A tryptophan sits on a strand near the N-terminus of the target, a bacterial plasmid stabilization protein, just ahead of an arginine-rich helix. An 82-residue minibinder was modelled against this surface, and a script edited it in rounds, each starting from the current lead. All structures and effects on binding were computed rather than measured, and may be mistaken.

Target sequence: MIQLVWTHTFARTARRFLKRTPHLRGEFEHTLRQLEEDPSHPKLRLHPLKGKLAGKHAVSLTYSHRIVLILALEDDQIILLDVGTHDQAYR

Starting binder sequence: MKLTADQRKFMDAANKALAKDFKENVDIDLSEDEEIKKYAKLFKEQAKGYSDEVIERVMDKLFGDLPGDEFDEFKEAYEKAQ

A model of the two together, with the target as the first chain:
Amino acid sequence: MIQLVWTHTFARTARRFLKRTPHLRGEFEHTLRQLEEDPSHPKLRLHPLKGKLAGKHAVSLTYSHRIVLILALEDDQIILLDVGTHDQAYR
Amino acid sequence: MKLTADQRKFMDAANKALAKDFKENVDIDLSEDEEIKKYAKLFKEQAKGYSDEVIERVMDKLFGDLPGDEFDEFKEAYEKAQ
């Protein structure tokens, strides 16, 4: 069982995301549960990111939204960093 | 490097506290400054009874990959938290 680790950055972006798109609250919660159960599940489309986000990964929340994370699987953990649209730049 | 048992126990407690607070308060509108102070307070509440070495290692694990000054900002908020 993977433990999801929240960061203050993820909490901030998730709160903003759910306020803007409350109809996606169920999908958000479901995606987090899938990450805990099996991060390799095909529906998640786990993939590495490139460029400034090298070393990080993303999973699909919707066709236009993603969750950005770091895999720390040596500790059975996933560190959550951000949630938002594919077009958002992360600094 | 793997976390020790105490480091893992502290990290688990701090993570559970933030996740619970988020679920109970998802609709509350917080500024960035208010959010970091809230998390730092929750983190410090869970840190009671752990050594400074344990606390520092867990902070590094959770926040060491944050860009720029964000880790330093969290450390400052943690030190100020009651």
């Amino acid at each position: 069982m993977i433990q999801l680790v929240w960061t203050h950055t993820f909490a901030r972006t998730a709160r903003r995301f759910l306020k803007r798109t409350p109809h996606l609250r169920g999908e958000f919660e479901h995606t987090l549960r899938q990450l805990e159960e099996d991060p390799s599940h095909p529906k998640l489309r786990l993939h590495p990111l490139k460029g400034k986000l090298a070393g990080k990964h993303a999973v699909s929340l919707t066709y236009s939204h993603r969750i950005v994370l770091i895999l720390a699987l040596e500790d059975d953990q996933i560190i959550l960093l951000d949630v938002g649209t594919h077009d958002q730049a992360y600094r | 490097m793997k976390l020790t048992a105490d480091q893992r126990k502290f990290m688990d407690a701090a993570n559970k506290a933030l996740a619970k607070d988020f679920k109970e308060n998802v609709d509350i509108d917080l500024s960035e400054d208010e959010e970091i102070k809230k998390y730092a307070k929750l983190f410090k509440e869970q840190a009671k009874g752990y050594s400074d070495e344990v606390i520092e290692r867990v902070m590094d694990k959770l926040f060491g990959d944050l860009p720029g000054d964000e880790f330093d900002e969290f450390k400052e908020a943690y030190e100020k938290a009651q």

Round 1 changed K to W at position 23, in the binder's first helix, and E to D at position 32, in its second. K23 had no stable contact, while E32 formed a salt bridge with the target's R12. Our model suggested that the pair enhanced recognition of the target, and the variant became the current lead. W23 lay against the target's W6, F28 and E29, and D32 stayed beside R12 but paired with R16. Burying an indole among aromatic residues was a plausible source of the gain, although neither edit was tested alone.

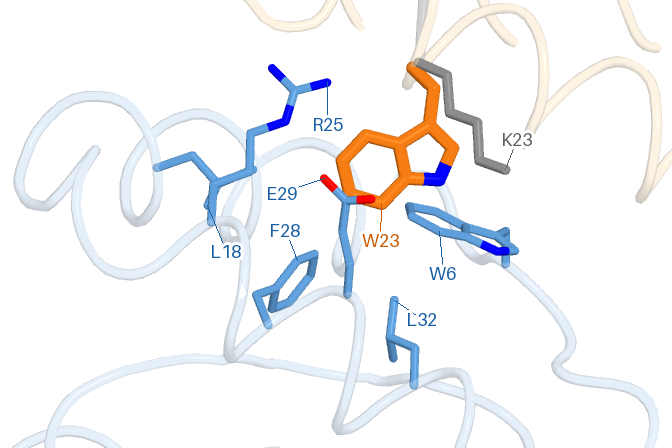
K to W at position 23 near target W6, L18, R25, F28 and E29, with the old side chain gray, the new one orange and target residues blue. In every panel, a dashed line is a polar contact in that particular model; some don't hold up in repeat predictions, and the text doesn't count them.

Round 2 changed F to Q at position 22, where the ring rested on the target's W6, A11, A14, R15 and L18. This edit within the binding region was predicted to disfavor binding strongly, and it was dropped. The variant could not be placed reliably on the target. A polar amide was probably a poor substitute for a flat hydrocarbon ring in this largely nonpolar pocket.

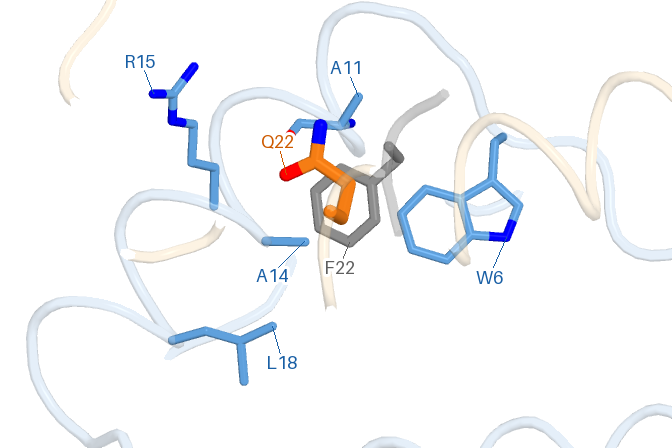
F to Q at position 22, with target W6, A11, A14, R15 and L18.

Round 3 combined N to V at position 15 with F to I at position 22. Along the same helix as the pocket-filling F22, N15 hydrogen-bonded to the backbone of the target's L4 and W6. With both edits in place, predicted binding fell sharply, and the lead was retained. No dependable model of the complex emerged. Valine cannot make those side-chain bonds, and isoleucine lacks the breadth of a ring, so either loss could have been responsible.

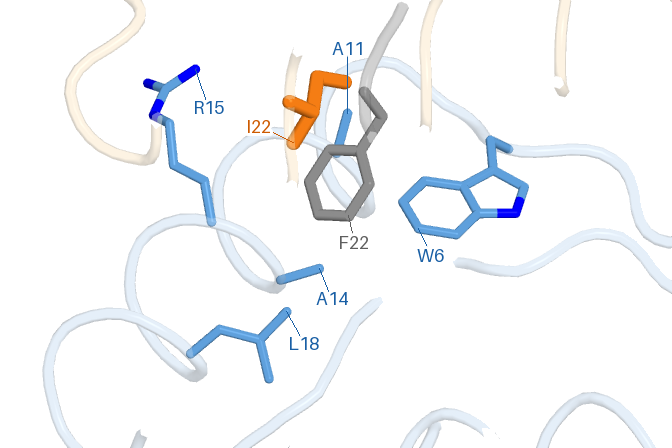
F to I at position 22, with target W6, A11, A14, R15 and L18.

Round 4 changed D to E at position 33, in the second helix, and K to V at position 61, in the third. D33 had no lasting contact, whereas K61 formed a salt bridge with the target's D75. The variant was predicted to bind about as tightly as the current lead and was not adopted. E33 remained unengaged, and V61 only grazed the target's T7. The salt bridge seemed dispensable, though shifting contacts along the binder's second helix may have offset its loss.

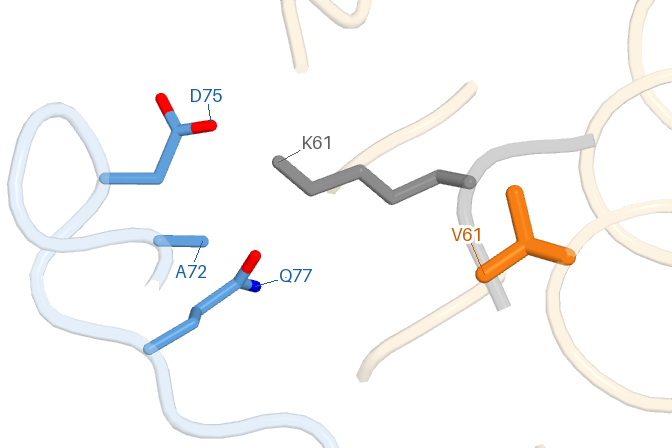
K to V at position 61, with target A72, D75 and Q77.

Round 5 changed A to I at position 19, where the first helix presented a methyl group to the target's W6. The model suggested that this greatly enhanced recognition, and the edit was carried forward. I19 touched the same tryptophan, while the binder's R8 gained a hydrogen bond to the target's Q3 and a few contacts elsewhere lapsed. The larger side chain probably covered the indole more completely, an improvement in fit that needed no new partner.

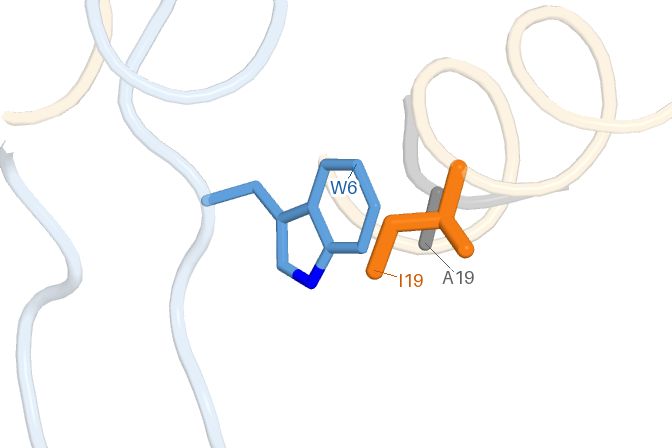
A to I at position 19, with target W6.

Round 6 changed E to K at position 45, a second-helix site with no persistent target contact. The edit had a neutral influence on computed binding and was set aside. K45 did not engage the target either, and the reversed charge was presumably too distant to matter.

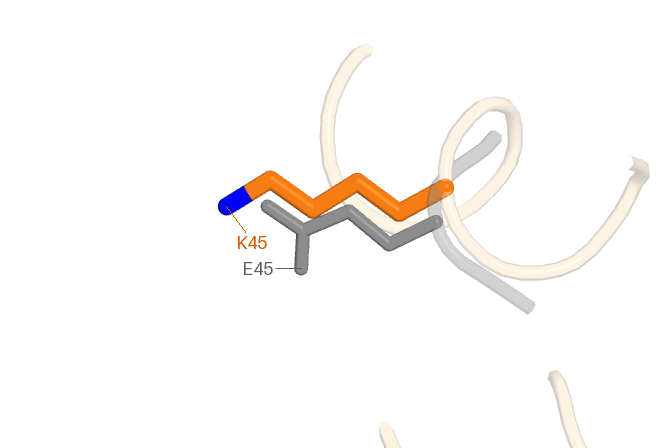
E to K at position 45, with no target residue near enough to be drawn.

Round 7 made two edits in the first helix, M to K at position 11 and F to R at position 22. M11 lay on the target's V5, and F22 occupied the pocket beside its W6. With these in place, predicted binding dropped steeply, and both were discarded. The variant found no convincing placement. Each edit put a positive charge on a nonpolar contact, and R22 would also have neighbored the target's R15, but their separate costs were unknown.

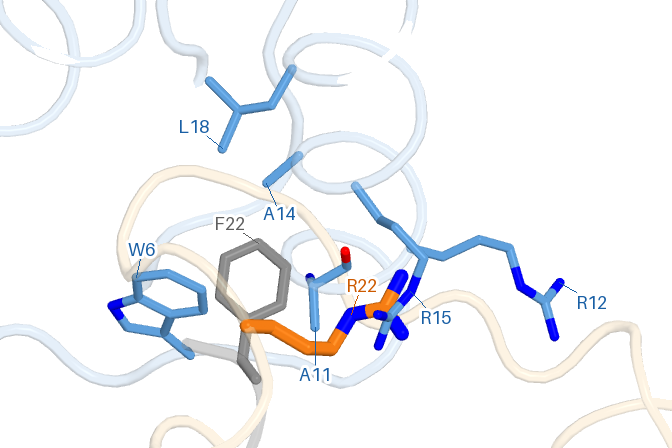
F to R at position 22, with the variant laid onto the earlier design's pose beside target W6, A11, R12, A14, R15 and L18.

Round 8 changed E to F at position 35 and Y to T at position 39, both in the second helix. E35 formed salt bridges with the target's R12 and R15 and a hydrogen bond with its H8, while Y39 leaned on H8 and hydrogen-bonded to R15. The variant was expected to bind far less tightly than the current lead, which was kept. F35 lay against the target's H8, A11, R12 and R15 without compensating their charge, and T39 scarcely reached H8. This basic patch apparently needed polar partners of sufficient length, which extra hydrophobic surface did not replace.

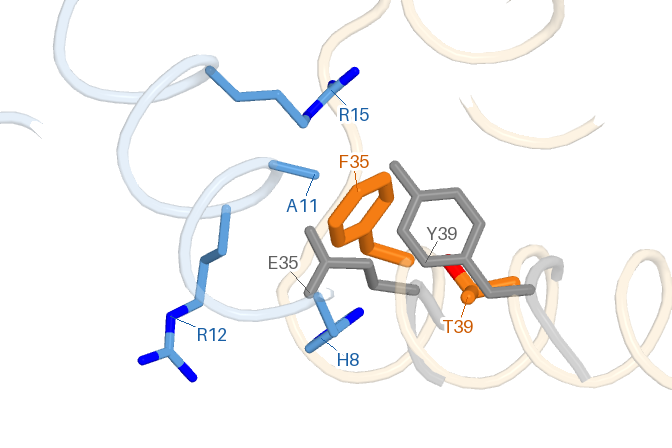
E to F at position 35 and Y to T at position 39, with target H8, A11, R12 and R15.

Round 9 changed F to W at position 22 and W to R at position 23. F22 filled its pocket, and W23 spanned the target's W6, L18, R25, F28 and E29. Our model suggested that the pair hindered recognition, and neither edit was retained. W22 preserved the pocket contacts, reached the target's F28 and hydrogen-bonded to the backbone of A11. R23 made only a salt bridge with the target's E29. The lost packing at position 23 seemed the likelier cause, although crowding by W22 could not be excluded.

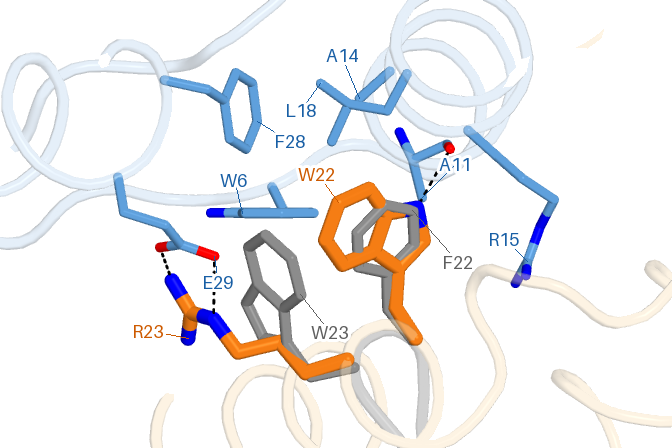
F to W at position 22 and W to R at position 23, with target W6, A11, A14, R15, L18, F28 and E29.

Round 10 changed two loop residues, I to K at position 28 and D to N at position 65. I28 brushed the target's R15, and D65 hydrogen-bonded to its T9. Together the edits were predicted to favor binding, and the variant became the current lead. K28 remained marginal, but N65 touched the target's I70 and made a backbone hydrogen bond with K56. Elsewhere, the binder's K61, E70 and E73 gained polar contacts with the target's Q77, H8 and R12, respectively. A neutral amide may have let the loop settle closer to nonpolar surface, though the edits were not separated.

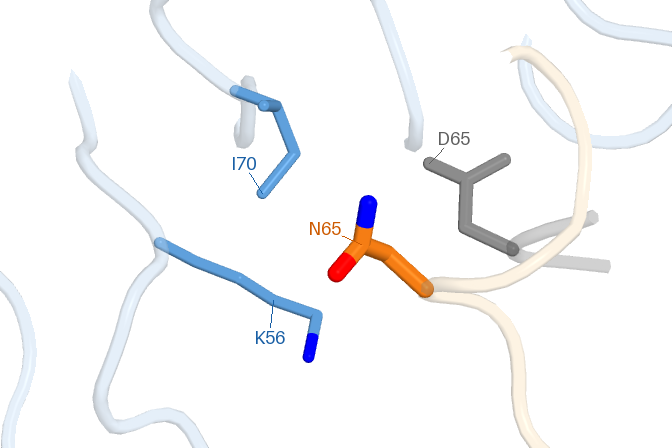
D to N at position 65, with the old binder laid onto the new pose beside target K56 and I70.

Round 11 changed R to K at position 8 and W to Y at position 23. R8 hydrogen-bonded to the target's Q3 and the backbone of D75, while W23 covered the patch between the target's W6 and F28. With the pair in place, computed binding fell, and the lead stood. K8 lost both bonds, and Y23 retained only the target's W6 and R25. Although both edits were conservative, lysine lacks arginine's spread of hydrogen-bond donors and tyrosine offers less surface than tryptophan, so both may have contributed.

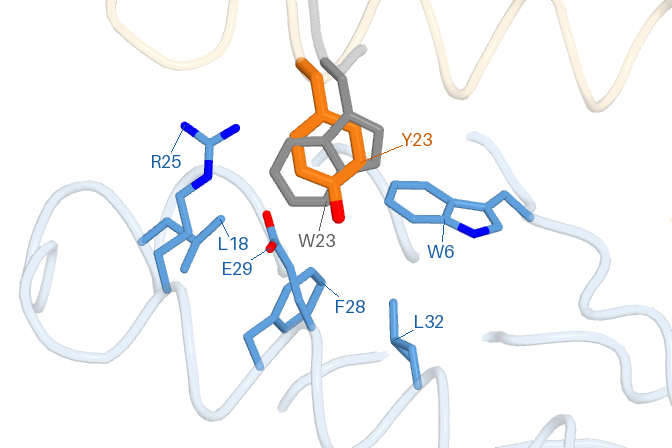
W to Y at position 23, with target W6, L18, R25, F28 and E29.

Round 12 changed Q to E at position 46, a second-helix residue that had no regular partner on the target. The variant was predicted to bind about as tightly as the current lead and was not pursued. E46 also stayed clear of the target, which probably explained why the added charge mattered so little.

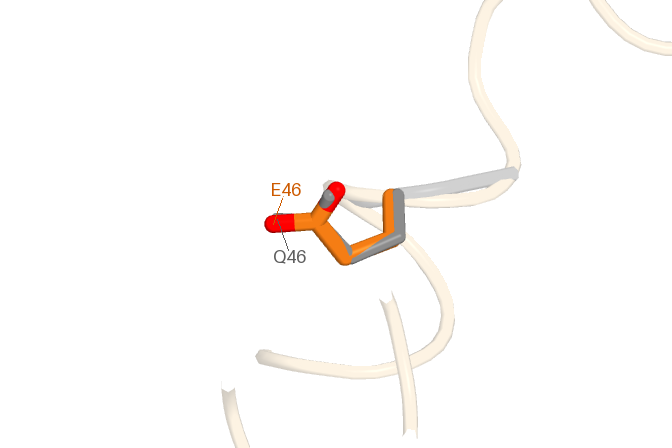
Q to E at position 46, with no target residue within drawing range.

Round 13 changed L to D at position 18, in the first helix, and E to D at position 73, in the fourth. The binder's L18 touched the target's W6, and E73 paired with its R12. The model suggested that the edits did not affect recognition, and the lead was unchanged. Neither aspartate held a contact, while the binder's L66 and E70 picked up the target's T7 and T9, respectively. Both lost interactions appeared peripheral or readily compensated.

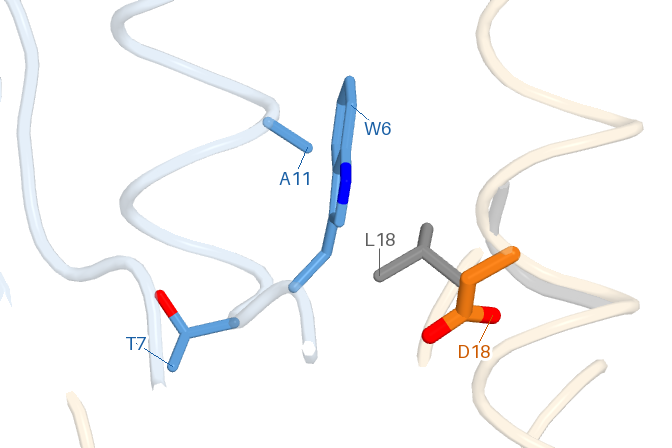
L to D at position 18, with target W6, T7 and A11.

Round 14 changed N to T at position 65, the loop residue that touched the target's I70 and made a backbone hydrogen bond with K56. The edit was predicted to disfavor binding and was rejected. T65 still met I70, but the bond disappeared, as did the contact between the binder's L18 and the target's W6. Threonine, branched close to the main chain, may have resisted a loop conformation that asparagine allowed.

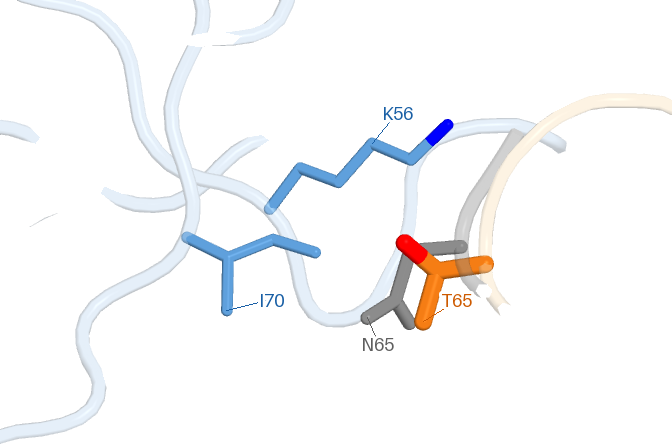
N to T at position 65, with target K56 and I70.

Round 15 changed N to F at position 15 and F to S at position 74. N15 bonded to the backbone of the target's L4 and W6, and F74, in the fourth helix, rested on its H8. With these edits, modelled binding fell markedly, and the lead was kept. F15 lay on the target's V5 and W6 without the hydrogen bonds, S74 traded packing for a hydrogen bond to H8, and the binder's N-terminus lost its hold on the target's E74 and D75. Covering a strand's backbone without satisfying its polar groups was probably costly, though position 15 was never edited alone.

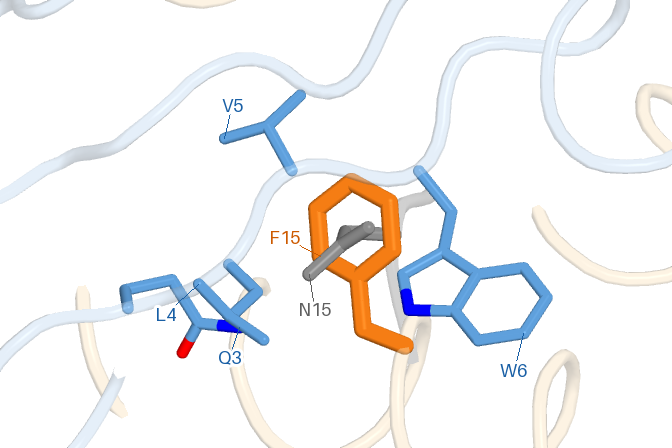
N to F at position 15, with target Q3, L4, V5 and W6.

Round 16 changed L to I at position 18, where the leucine touched the target's W6. The variant was predicted to bind more tightly than the current lead and replaced it. I18 made only glancing contact with W6, so its own interactions did not explain the gain. The binder's Y39, however, now touched the target's T7 and hydrogen-bonded to the backbone of W6 and H8. The benefit may have been indirect, which would fit the earlier tolerance of aspartate at position 18.

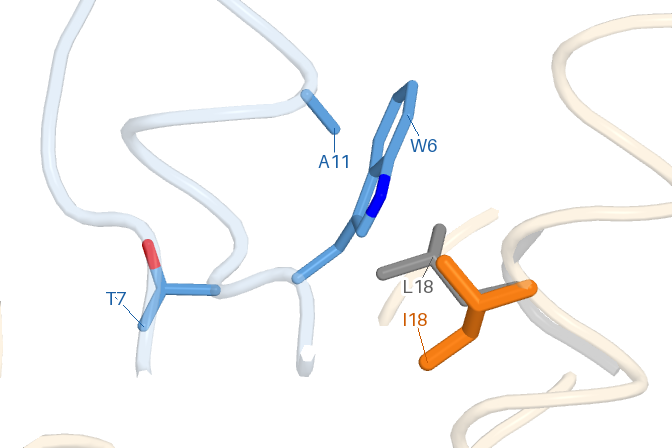
L to I at position 18, with target W6, T7 and A11.

Round 17 changed L to V at position 66 and E to L at position 73. The loop residue L66 lay against the target's T9 and L81, and E73 paired with its R12. Our model suggested that the edits severely hindered recognition, and they were discarded. V66 touched the target's T7 and T9 but no longer reached L81, and L73 had no partner. Distant contacts also lapsed, including that of the binder's W23 with the target's W6. Since the E73 salt bridge had been lost in round 13 without net cost, the shortening at position 66 was the stronger suspect, though leucine at 73 may have done its own harm.

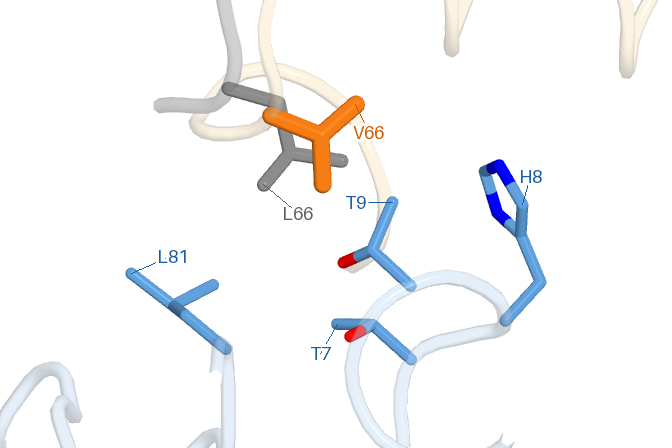
L to V at position 66, with target T7, H8, T9 and L81.

Round 18 changed K to E at position 61, where the lysine paired with the target's D75, hydrogen-bonded to Q77 and touched I79. The edit had a neutral influence on predicted binding and was not taken up. E61 lost those interactions and placed a like charge near D75. As with valine earlier, the tolerance suggested a site at the rim of the interface, where water could screen the charges.

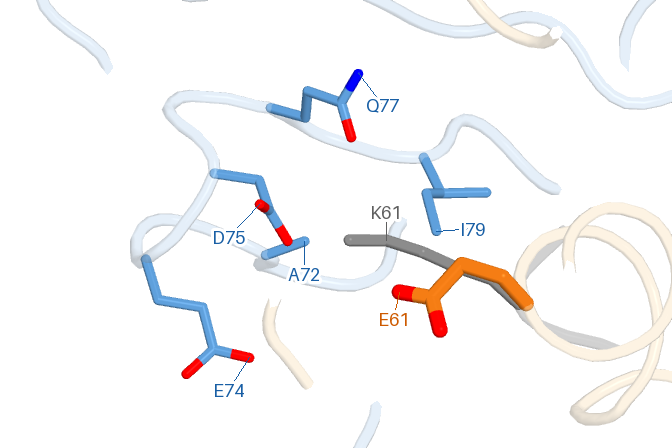
K to E at position 61, with target A72, E74, D75, Q77 and I79.

The best design overall came from round 16 and carried I18, I19, W23, K28, D32 and N65. It had a confidently modelled interface and was predicted to bind far better than the starting design.

Final binder sequence: MKLTADQRKFMDAANKAIIKDFWENVDKDLSDDEEIKKYAKLFKEQAKGYSDEVIERVMDKLFGNLPGDEFDEFKEAYEKAQ

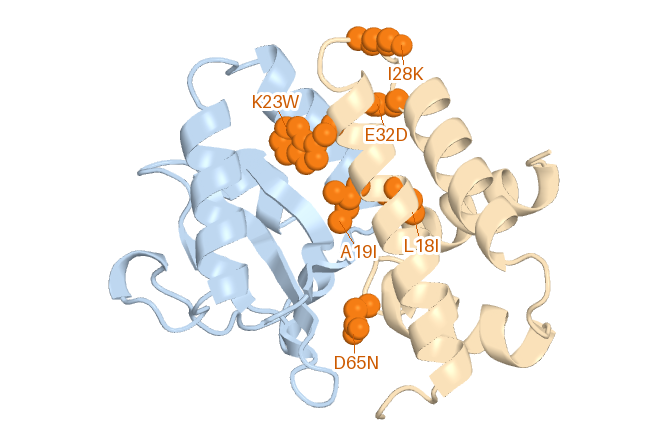
The whole final complex, with the target pale blue, the binder pale orange and side chains that differ from the start shown as orange spheres.

For this target, the predictions favored close nonpolar packing around its W6, with isoleucine at binder position 19, phenylalanine at 22 and tryptophan at 23. Polar support came from the binder's N15 along the target's strand backbone, R8 near the target's Q3 and D75, and acids at 32 and 35 facing its arginines. The predictions also favored Y39 and F74 against the target's H8, isoleucine at 18, asparagine at 65 and a leucine at 66 long enough to reach the target's L81. Many of these preferences rested on paired edits and were less certain than those at 18, 19, 22 and 65.

The changes disfavored were polar or non-aromatic residues at 22, less packing surface at 23, hydrophobic replacements for N15 or E35, and smaller side chains at 39 and 66. Charge at 45, 46 and 61 made little predicted difference, and the position of a side chain within the nonpolar core or against the target's backbone appeared to matter more than a salt bridge at the rim.